# Designing a minibinder against 7,8-dihydroneopterin aldolase

A tryptophan on a helix, flanked by a tyrosine, an isoleucine and a neighbouring loop, marks the binding site on 7,8-dihydroneopterin aldolase, a folate-synthesis enzyme from Pseudomonadota. All structures and outcomes here are computed, not measured.

Target sequence: MDIVFIKGLRIETVIGIYDWEKAIRQPVVLDVEMGTDVRRGAASDQIGDALDYKAVSKRLKEFVSESRFELVETLAEHCAAIILHEFSVPWVRLTLNKIGAVTDAEGVGVIIEREGSSKAMGARRDAANDGVDITNDGVDITNDDRESAASMHSQQSIRDL

Starting binder, 63 residues: QQEAIDEIERLLASGTDAEKRRFLRRFVRENKDPKFAELKLTIEDRDPKYDLIYALQELKAAQ

Structure prediction before any mutation:
Amino acid sequence: MDIVFIKGLRIETVIGIYDWEKAIRQPVVLDVEMGTDVRRGAASDQIGDALDYKAVSKRLKEFVSESRFELVETLAEHCAAIILHEFSVPWVRLTLNKIGAVTDAEGVGVIIEREGSSKAMGARRDAANDGVDITNDGVDITNDDRESAASMHSQQSIRDL
Amino acid sequence: QQEAIDEIERLLASGTDAEKRRFLRRFVRENKDPKFAELKLTIEDRDPKYDLIYALQELKAAQ
């Protein structure tokens, strides 16, 4: 799995638990690592075959600059969900850094790692009983889990966030 | 109030963190408006620039 990354994306936003923080804008810095296969774009040399990191950056700037969360954890979860759902990214690692939050620290924040719906990634290798309902307690899980199937749909909704 | 605004603007332009915190400690001690009460919780523990930005914004809004 290759990684496309954005490093040091600085955005002014409303963030913090104190009432006074809710009246001002403060900088956050995002580092984003996105799982992909760069070989497709490298073979064709066409932007349509590559993960569009400029579009990701623009979308994150729009969302974060308009957000008003208290916790960096909450903001980070929403950003990861946007990347996974709207850009069909199978995996993301996101670092969200709140600048100036602690005296003498360069920053304080969270690092989260999230996967998209794994149906597109794993279904091909683990195709045994792909009709098995999870409420059936998985008793029909055959021992061929060893070759996970990759037909998993990456289009799962993020409405749960 | 205008004197505080002028000093905050100078501190944001060129003040050290120590100078900013010294002003904020005095400001919170002398100013009993409830909207500034939480600042005393944050002066020592974070970058004082943002406490000053808040104080400036609120002082200007009161004019």

Each design is built from and compared with the reference, the best binder up to that point. Substitutions are always in the binder.

## 1. R21W, Y54V, Q57V

R21, in helix 2, hydrogen-bonds to target T103. In helix 4, Y54 rests against target W20, A23 and I24, and Q57 bonds to the backbone of that alanine. Together, the substitutions greatly weaken predicted binding.

The binder can no longer be placed reliably. Valine may be too small to replace the Y54 ring, but the three effects cannot be separated.

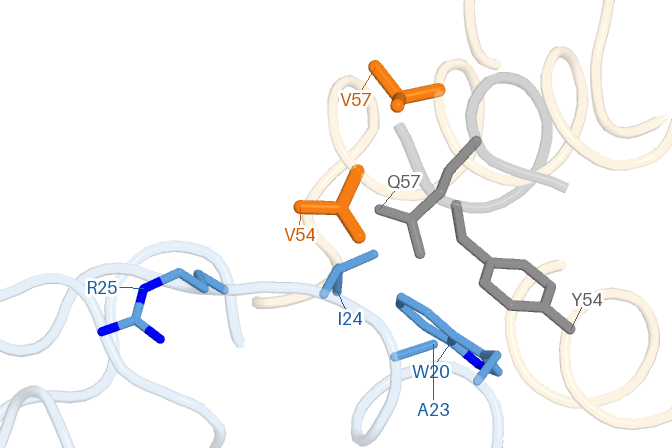
Y54V and Q57V overlaid on the reference pose, with old side chains gray, new ones orange, and target W20, A23, I24 and R25 blue. These views use one predicted model apiece and draw its polar contacts as dashes; the text goes by what most predictions agree on, which may be fewer bonds.

## 2. D51I

D51, in helix 4, lies against target W20. Modelled in the complex, the isoleucine variant appears to bind much more strongly, and it becomes the reference.

I51 touches the same tryptophan, and binder E38 gains a hydrogen bond to the W20 backbone. An aliphatic side chain probably suits the indole ring better than a carboxylate, which is costly to remove from water.

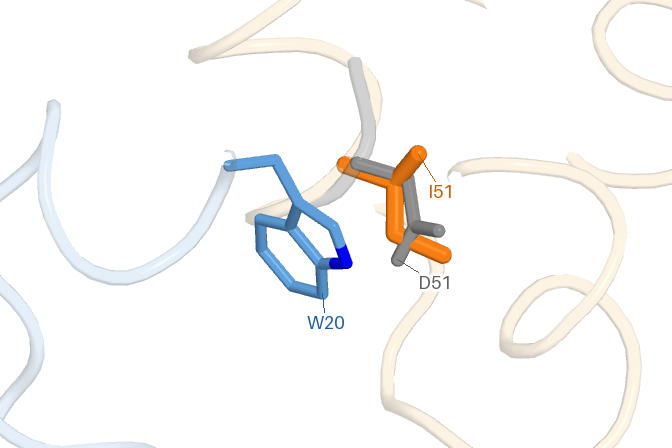
D51I beside target W20.

## 3. E58R

E58, in helix 4, only grazes target A23. With the charge reversed, the predicted grip loosens, so glutamate stays.

R58 makes no lasting contact with the target, and the contacts do not explain the loss.

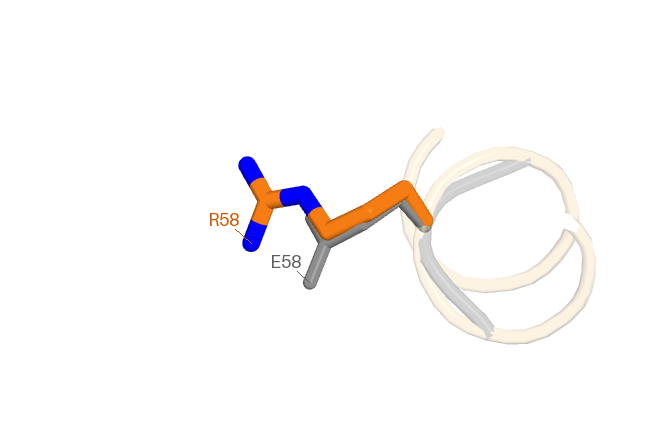
E58R with the old binder overlaid on the new pose and no target residue close enough to draw.

## 4. R21E

This charge reversal replaces the arginine that hydrogen-bonds to target T103. Afterwards, computed affinity is about the same, and the reference stands.

E21 merely brushes T103, which suggests that the hydrogen bond is dispensable.

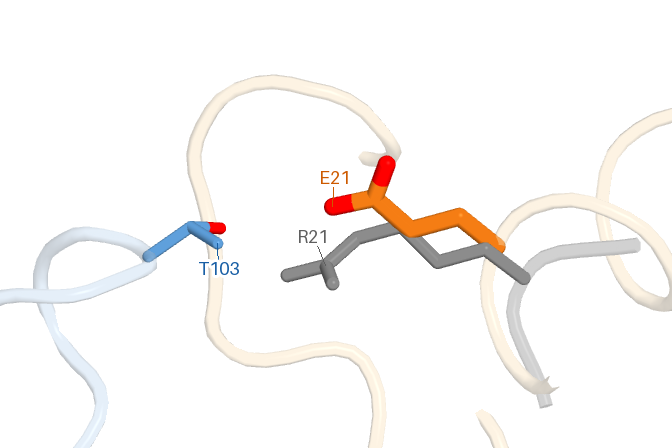
R21E beside target T103.

## 5. I51F

An aromatic ring replaces the isoleucine lying against target W20. The variant is expected to be far less able to bind, and it is dropped.

F51 still meets W20, but binder T42 loses its packing there. The ring may be too bulky to share the tryptophan with its neighbours.

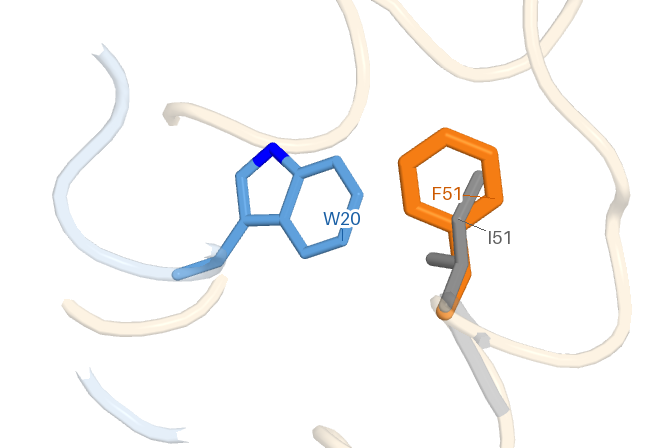
I51F beside target W20, with the old binder overlaid on the new pose.

## 6. Y54E

Glutamate replaces the tyrosine covering target W20, A23 and I24. The predicted change in binding is a large decrease, so Y54 stays.

No dependable pose emerges. A charged side chain is probably a poor substitute for a broad ring on this nonpolar patch.

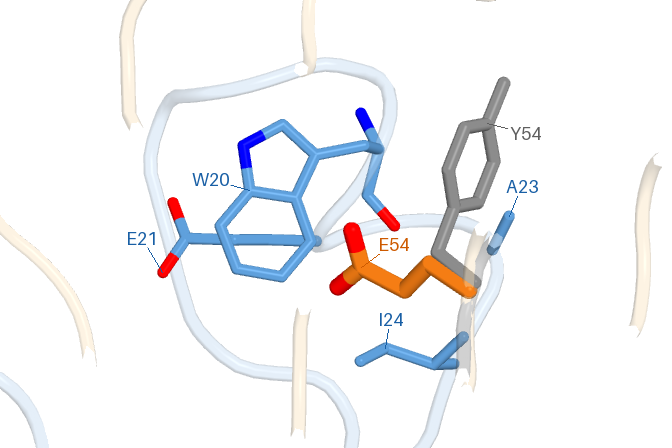
Y54E overlaid on the reference pose, near target W20, E21, A23 and I24.

## 7. Q1P, R46M, K60R

Q1 and K60 have no stable target contacts. R46, in the loop before helix 4, touches target Y18 and A101, bonds to the A101 backbone, and forms a salt bridge with target E21 while sitting near the positive K98. The substitutions strengthen predicted binding, and all three enter the reference.

M46 gives up those polar interactions and nestles against target Y18, W20 and A101. Added packing and relief from charge repulsion could explain the gain, although R46M is not tested alone.

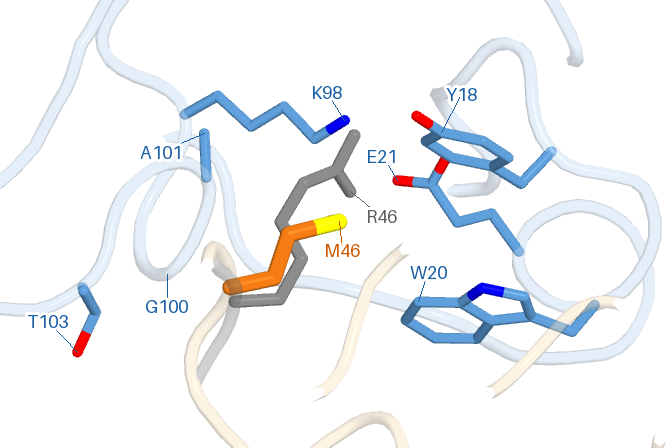
R46M among target Y18, W20, E21, K98 and A101.

## 8. I51M

The branched isoleucine against target W20 becomes an unbranched methionine. In the model this variant seems a stronger binder, and it becomes the reference.

M51 has the same partner, so the contacts alone give no reason. Its flexibility and polarizable sulfur may allow a closer fit to the indole.

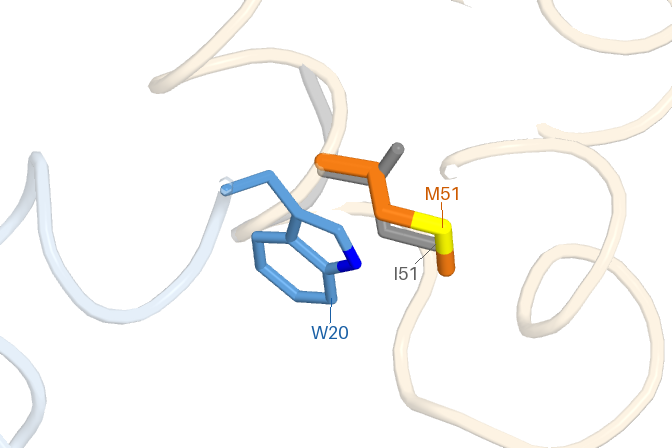
I51M beside target W20.

## 9. E38N, Y54W, Q57M

E38, in helix 3, lies along target Y18, D19 and W20 and hydrogen-bonds to the backbone of the last two. Y54 covers target W20, A23 and I24, while Q57 bonds to the A23 backbone. The modelled grip loosens sharply, and none of the three is kept.

N38 and M57 make only glancing contacts, without the hydrogen bonds, and W54 loses target A23. Any of these losses could contribute.

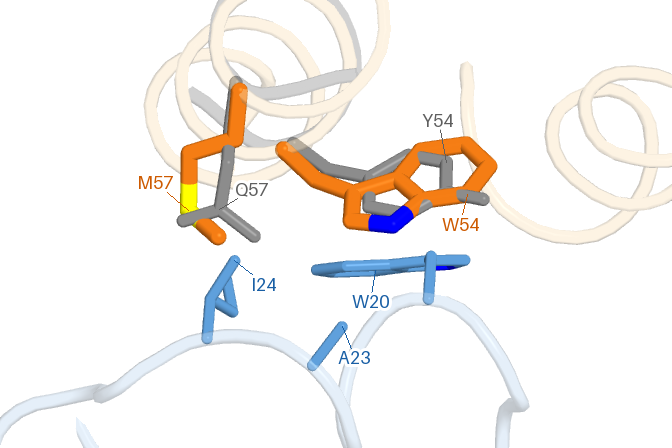
Y54W and Q57M near target W20, A23 and I24.

## 10. E38I, L39F, L41F

All three sit in helix 3, where E38 bonds to the target backbone, L39 touches target W20 and L41 touches target Y18. After the substitutions, predicted affinity is much lower, and the reference stands.

I38 retains only Y18, F39 still meets W20, and F41 loses steady contact. Isoleucine cannot make glutamate's hydrogen bonds, a plausible cause, though the larger rings may also matter.

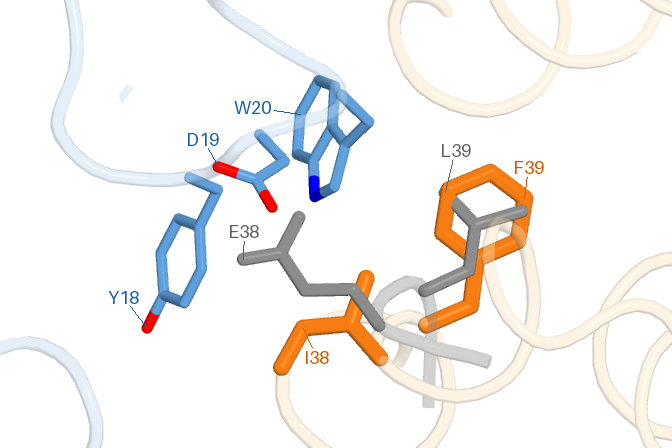
E38I and L39F near target Y18, D19 and W20.

## 11. P1S

The N-terminal proline has no lasting contact with the target. Serine is expected to leave the binder about as able to bind, and P1 stays.

S1 likewise finds no partner, as suits a position outside the interface.

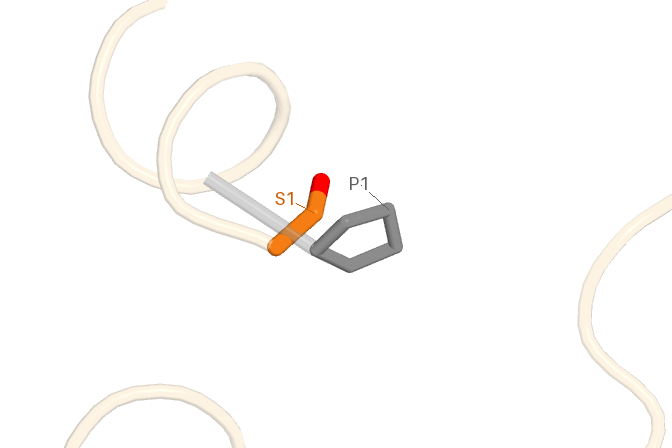
P1S, with no target residue close enough to draw.

## 12. E38Y

Tyrosine replaces the glutamate bonded to the backbone of target D19 and W20. Computed binding shows a large decrease, so E38 stays.

Y38 only skims those residues. The lost bonds and packing apparently outweigh any benefit of removing a negative charge near D19.

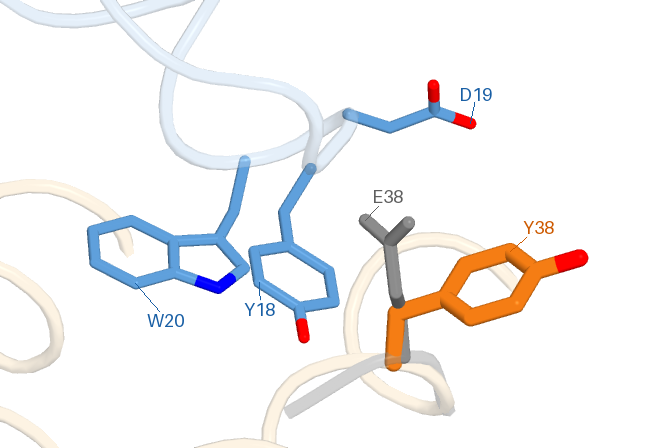
E38Y near target Y18, D19 and W20.

## 13. P1Q, M51L, E58Q

P1 has no stable partner, M51 rests on target W20, and E58 grazes target A23. The combination weakens predicted binding and is dropped.

Each new residue mirrors the contacts of the old one. Leucine's shape is a suspect, since only position 51 is firmly in the interface, but this design does not isolate it.

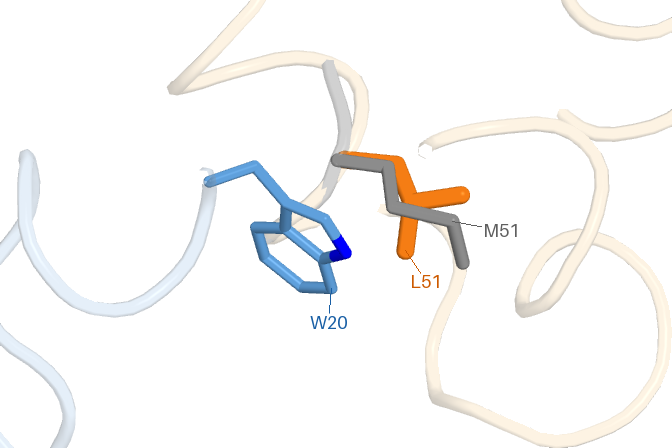
M51L beside target W20.

## 14. M46Y

Tyrosine replaces the loop methionine lying among target Y18, W20 and A101. The modelled variant looks like a weaker binder, so M46 stays.

Y46 keeps those partners and adds target E21. Touching more need not mean fitting better: a rigid ring may settle here less easily than methionine.

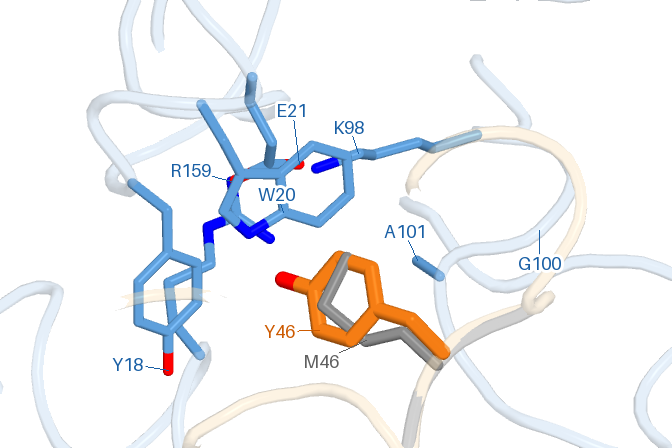
M46Y among target Y18, W20, E21 and A101.

## 15. D6E, T42L, M46H

D6, in helix 1, has no steady target contact. T42, in helix 3, touches target Y18 and W20 and hydrogen-bonds to the latter, while M46 meets both rings and target A101. The predicted grip loosens greatly, and the reference stands.

L42 loses W20. H46 loses Y18 but hydrogen-bonds to target Q26 and the backbone of G100 and A101. These new bonds seem not to repay the disruption around the two rings.

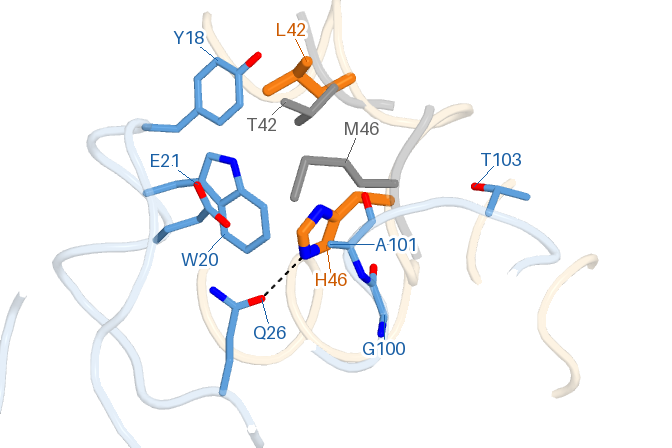
M46H and T42L among target Y18, W20, Q26, G100 and A101.

## 16. T42L

Leucine alone now replaces the threonine that touches target Y18 and bonds to W20. Afterwards, computed affinity is lower, so T42 stays.

L42 keeps only Y18, which binder L41 no longer touches. A small hydroxyl-bearing residue probably fits best. The loss is milder than in design 15, suggesting that the other substitutions there add a cost.

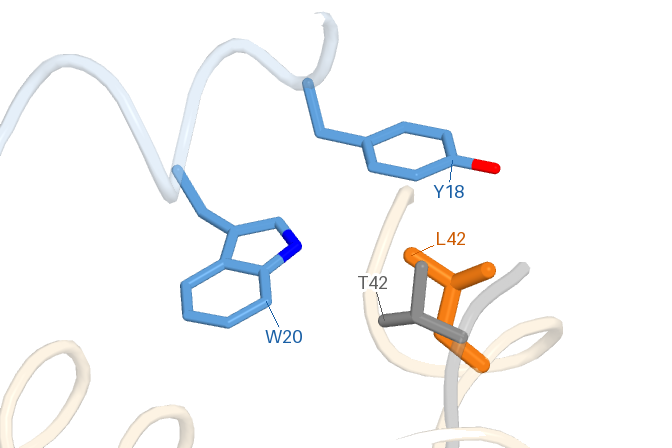
T42L near target Y18 and W20.

## 17. M51P

Proline replaces the helix 4 methionine resting on target W20. The variant is predicted to be far less able to bind and is dropped.

P51 still touches W20, but binder E38 loses its packing and hydrogen bond with that residue. Proline lacks a backbone NH and may distort the helix, shifting the interface.

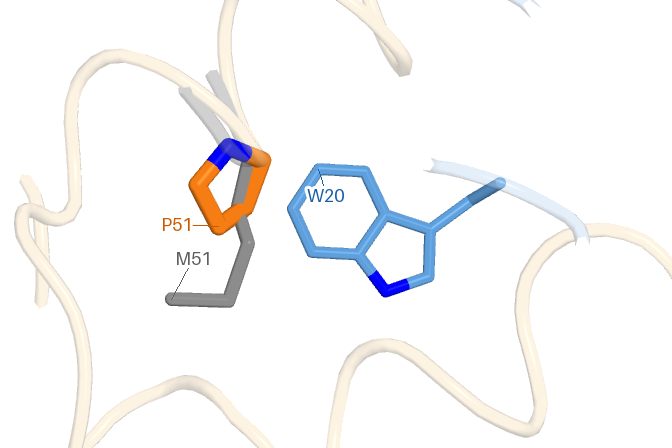
M51P beside target W20.

## 18. E44Y, Y50M, Y54M

Loop residue E44 grazes target T103. In helix 4, Y50 spans target W20, Q26, P27 and G100, and Y54 covers target W20, A23 and I24. The prediction is a large decrease in binding, and the reference stands.

The complex has no reliable pose. Removing both rings probably strips away important packing, but no single substitution can be blamed.

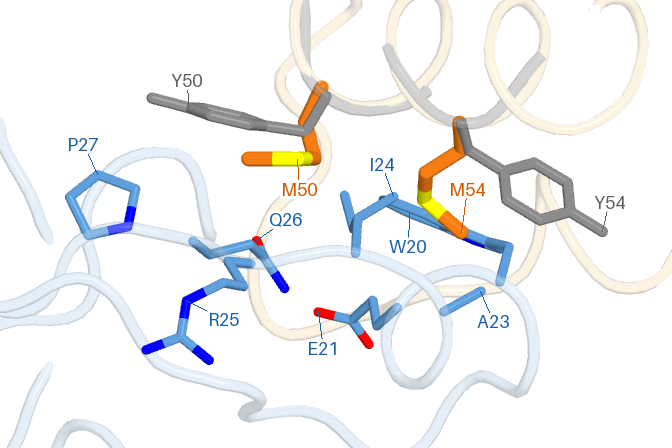
Y50M and Y54M overlaid on the reference pose, near target W20, A23, I24, Q26 and P27.

## 19. M51L

Leucine replaces the methionine against target W20, this time alone. It weakens predicted binding, so M51 stays.

L51 still touches W20, but its branched shape may fit less closely. This substitution could account for the loss in design 13.

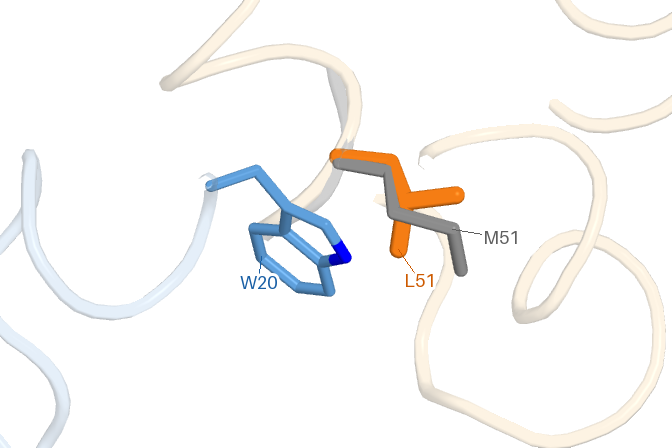
M51L beside target W20.

## The best design

Design 8 is the best overall. It carries Q1P, R46M, D51M and K60R, has a confidently modelled interface, and is predicted to bind far better than the start.

Final sequence: PQEAIDEIERLLASGTDAEKRRFLRRFVRENKDPKFAELKLTIEDMDPKYMLIYALQELRAAQ

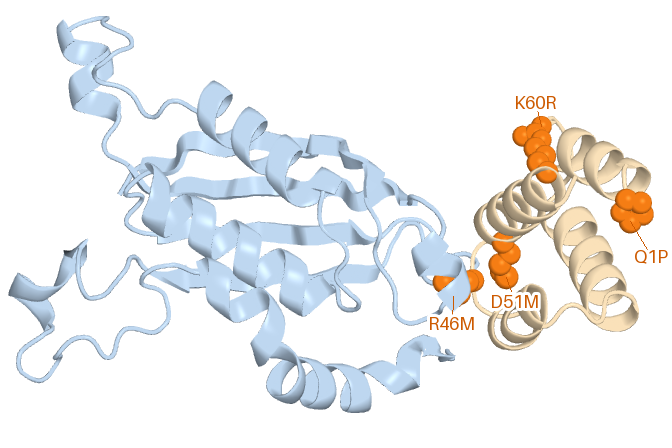
The final complex, with the target pale blue, the binder pale orange, and side chains that differ from the start as orange spheres.

## What this target wants

The predictions favor a binder that surrounds target W20 with well-fitted, mostly nonpolar side chains. At binder position 51, methionine does best, ahead of isoleucine and leucine, while aspartate, phenylalanine and proline fare much worse. Methionine is also favored over tyrosine at 46. The tyrosines at 50 and 54 extend the packing toward target P27 and I24, with direct evidence for keeping the one at 54.

Among polar contacts, the predictions favor glutamate at 38, bonded to the backbone of target D19 and W20, and threonine at 42, bonded to W20. Binder L39, L41 and Q57 and the backbone of D45 and D47 also hold the interface, though none is tested alone. Positions 1 and 21 tolerate the single substitutions tried.

The changes to avoid are charge at 51 or 54, rings at 46 or 51, arginine at 58, and bulky replacements that cost 38 or 42 their hydrogen bonds.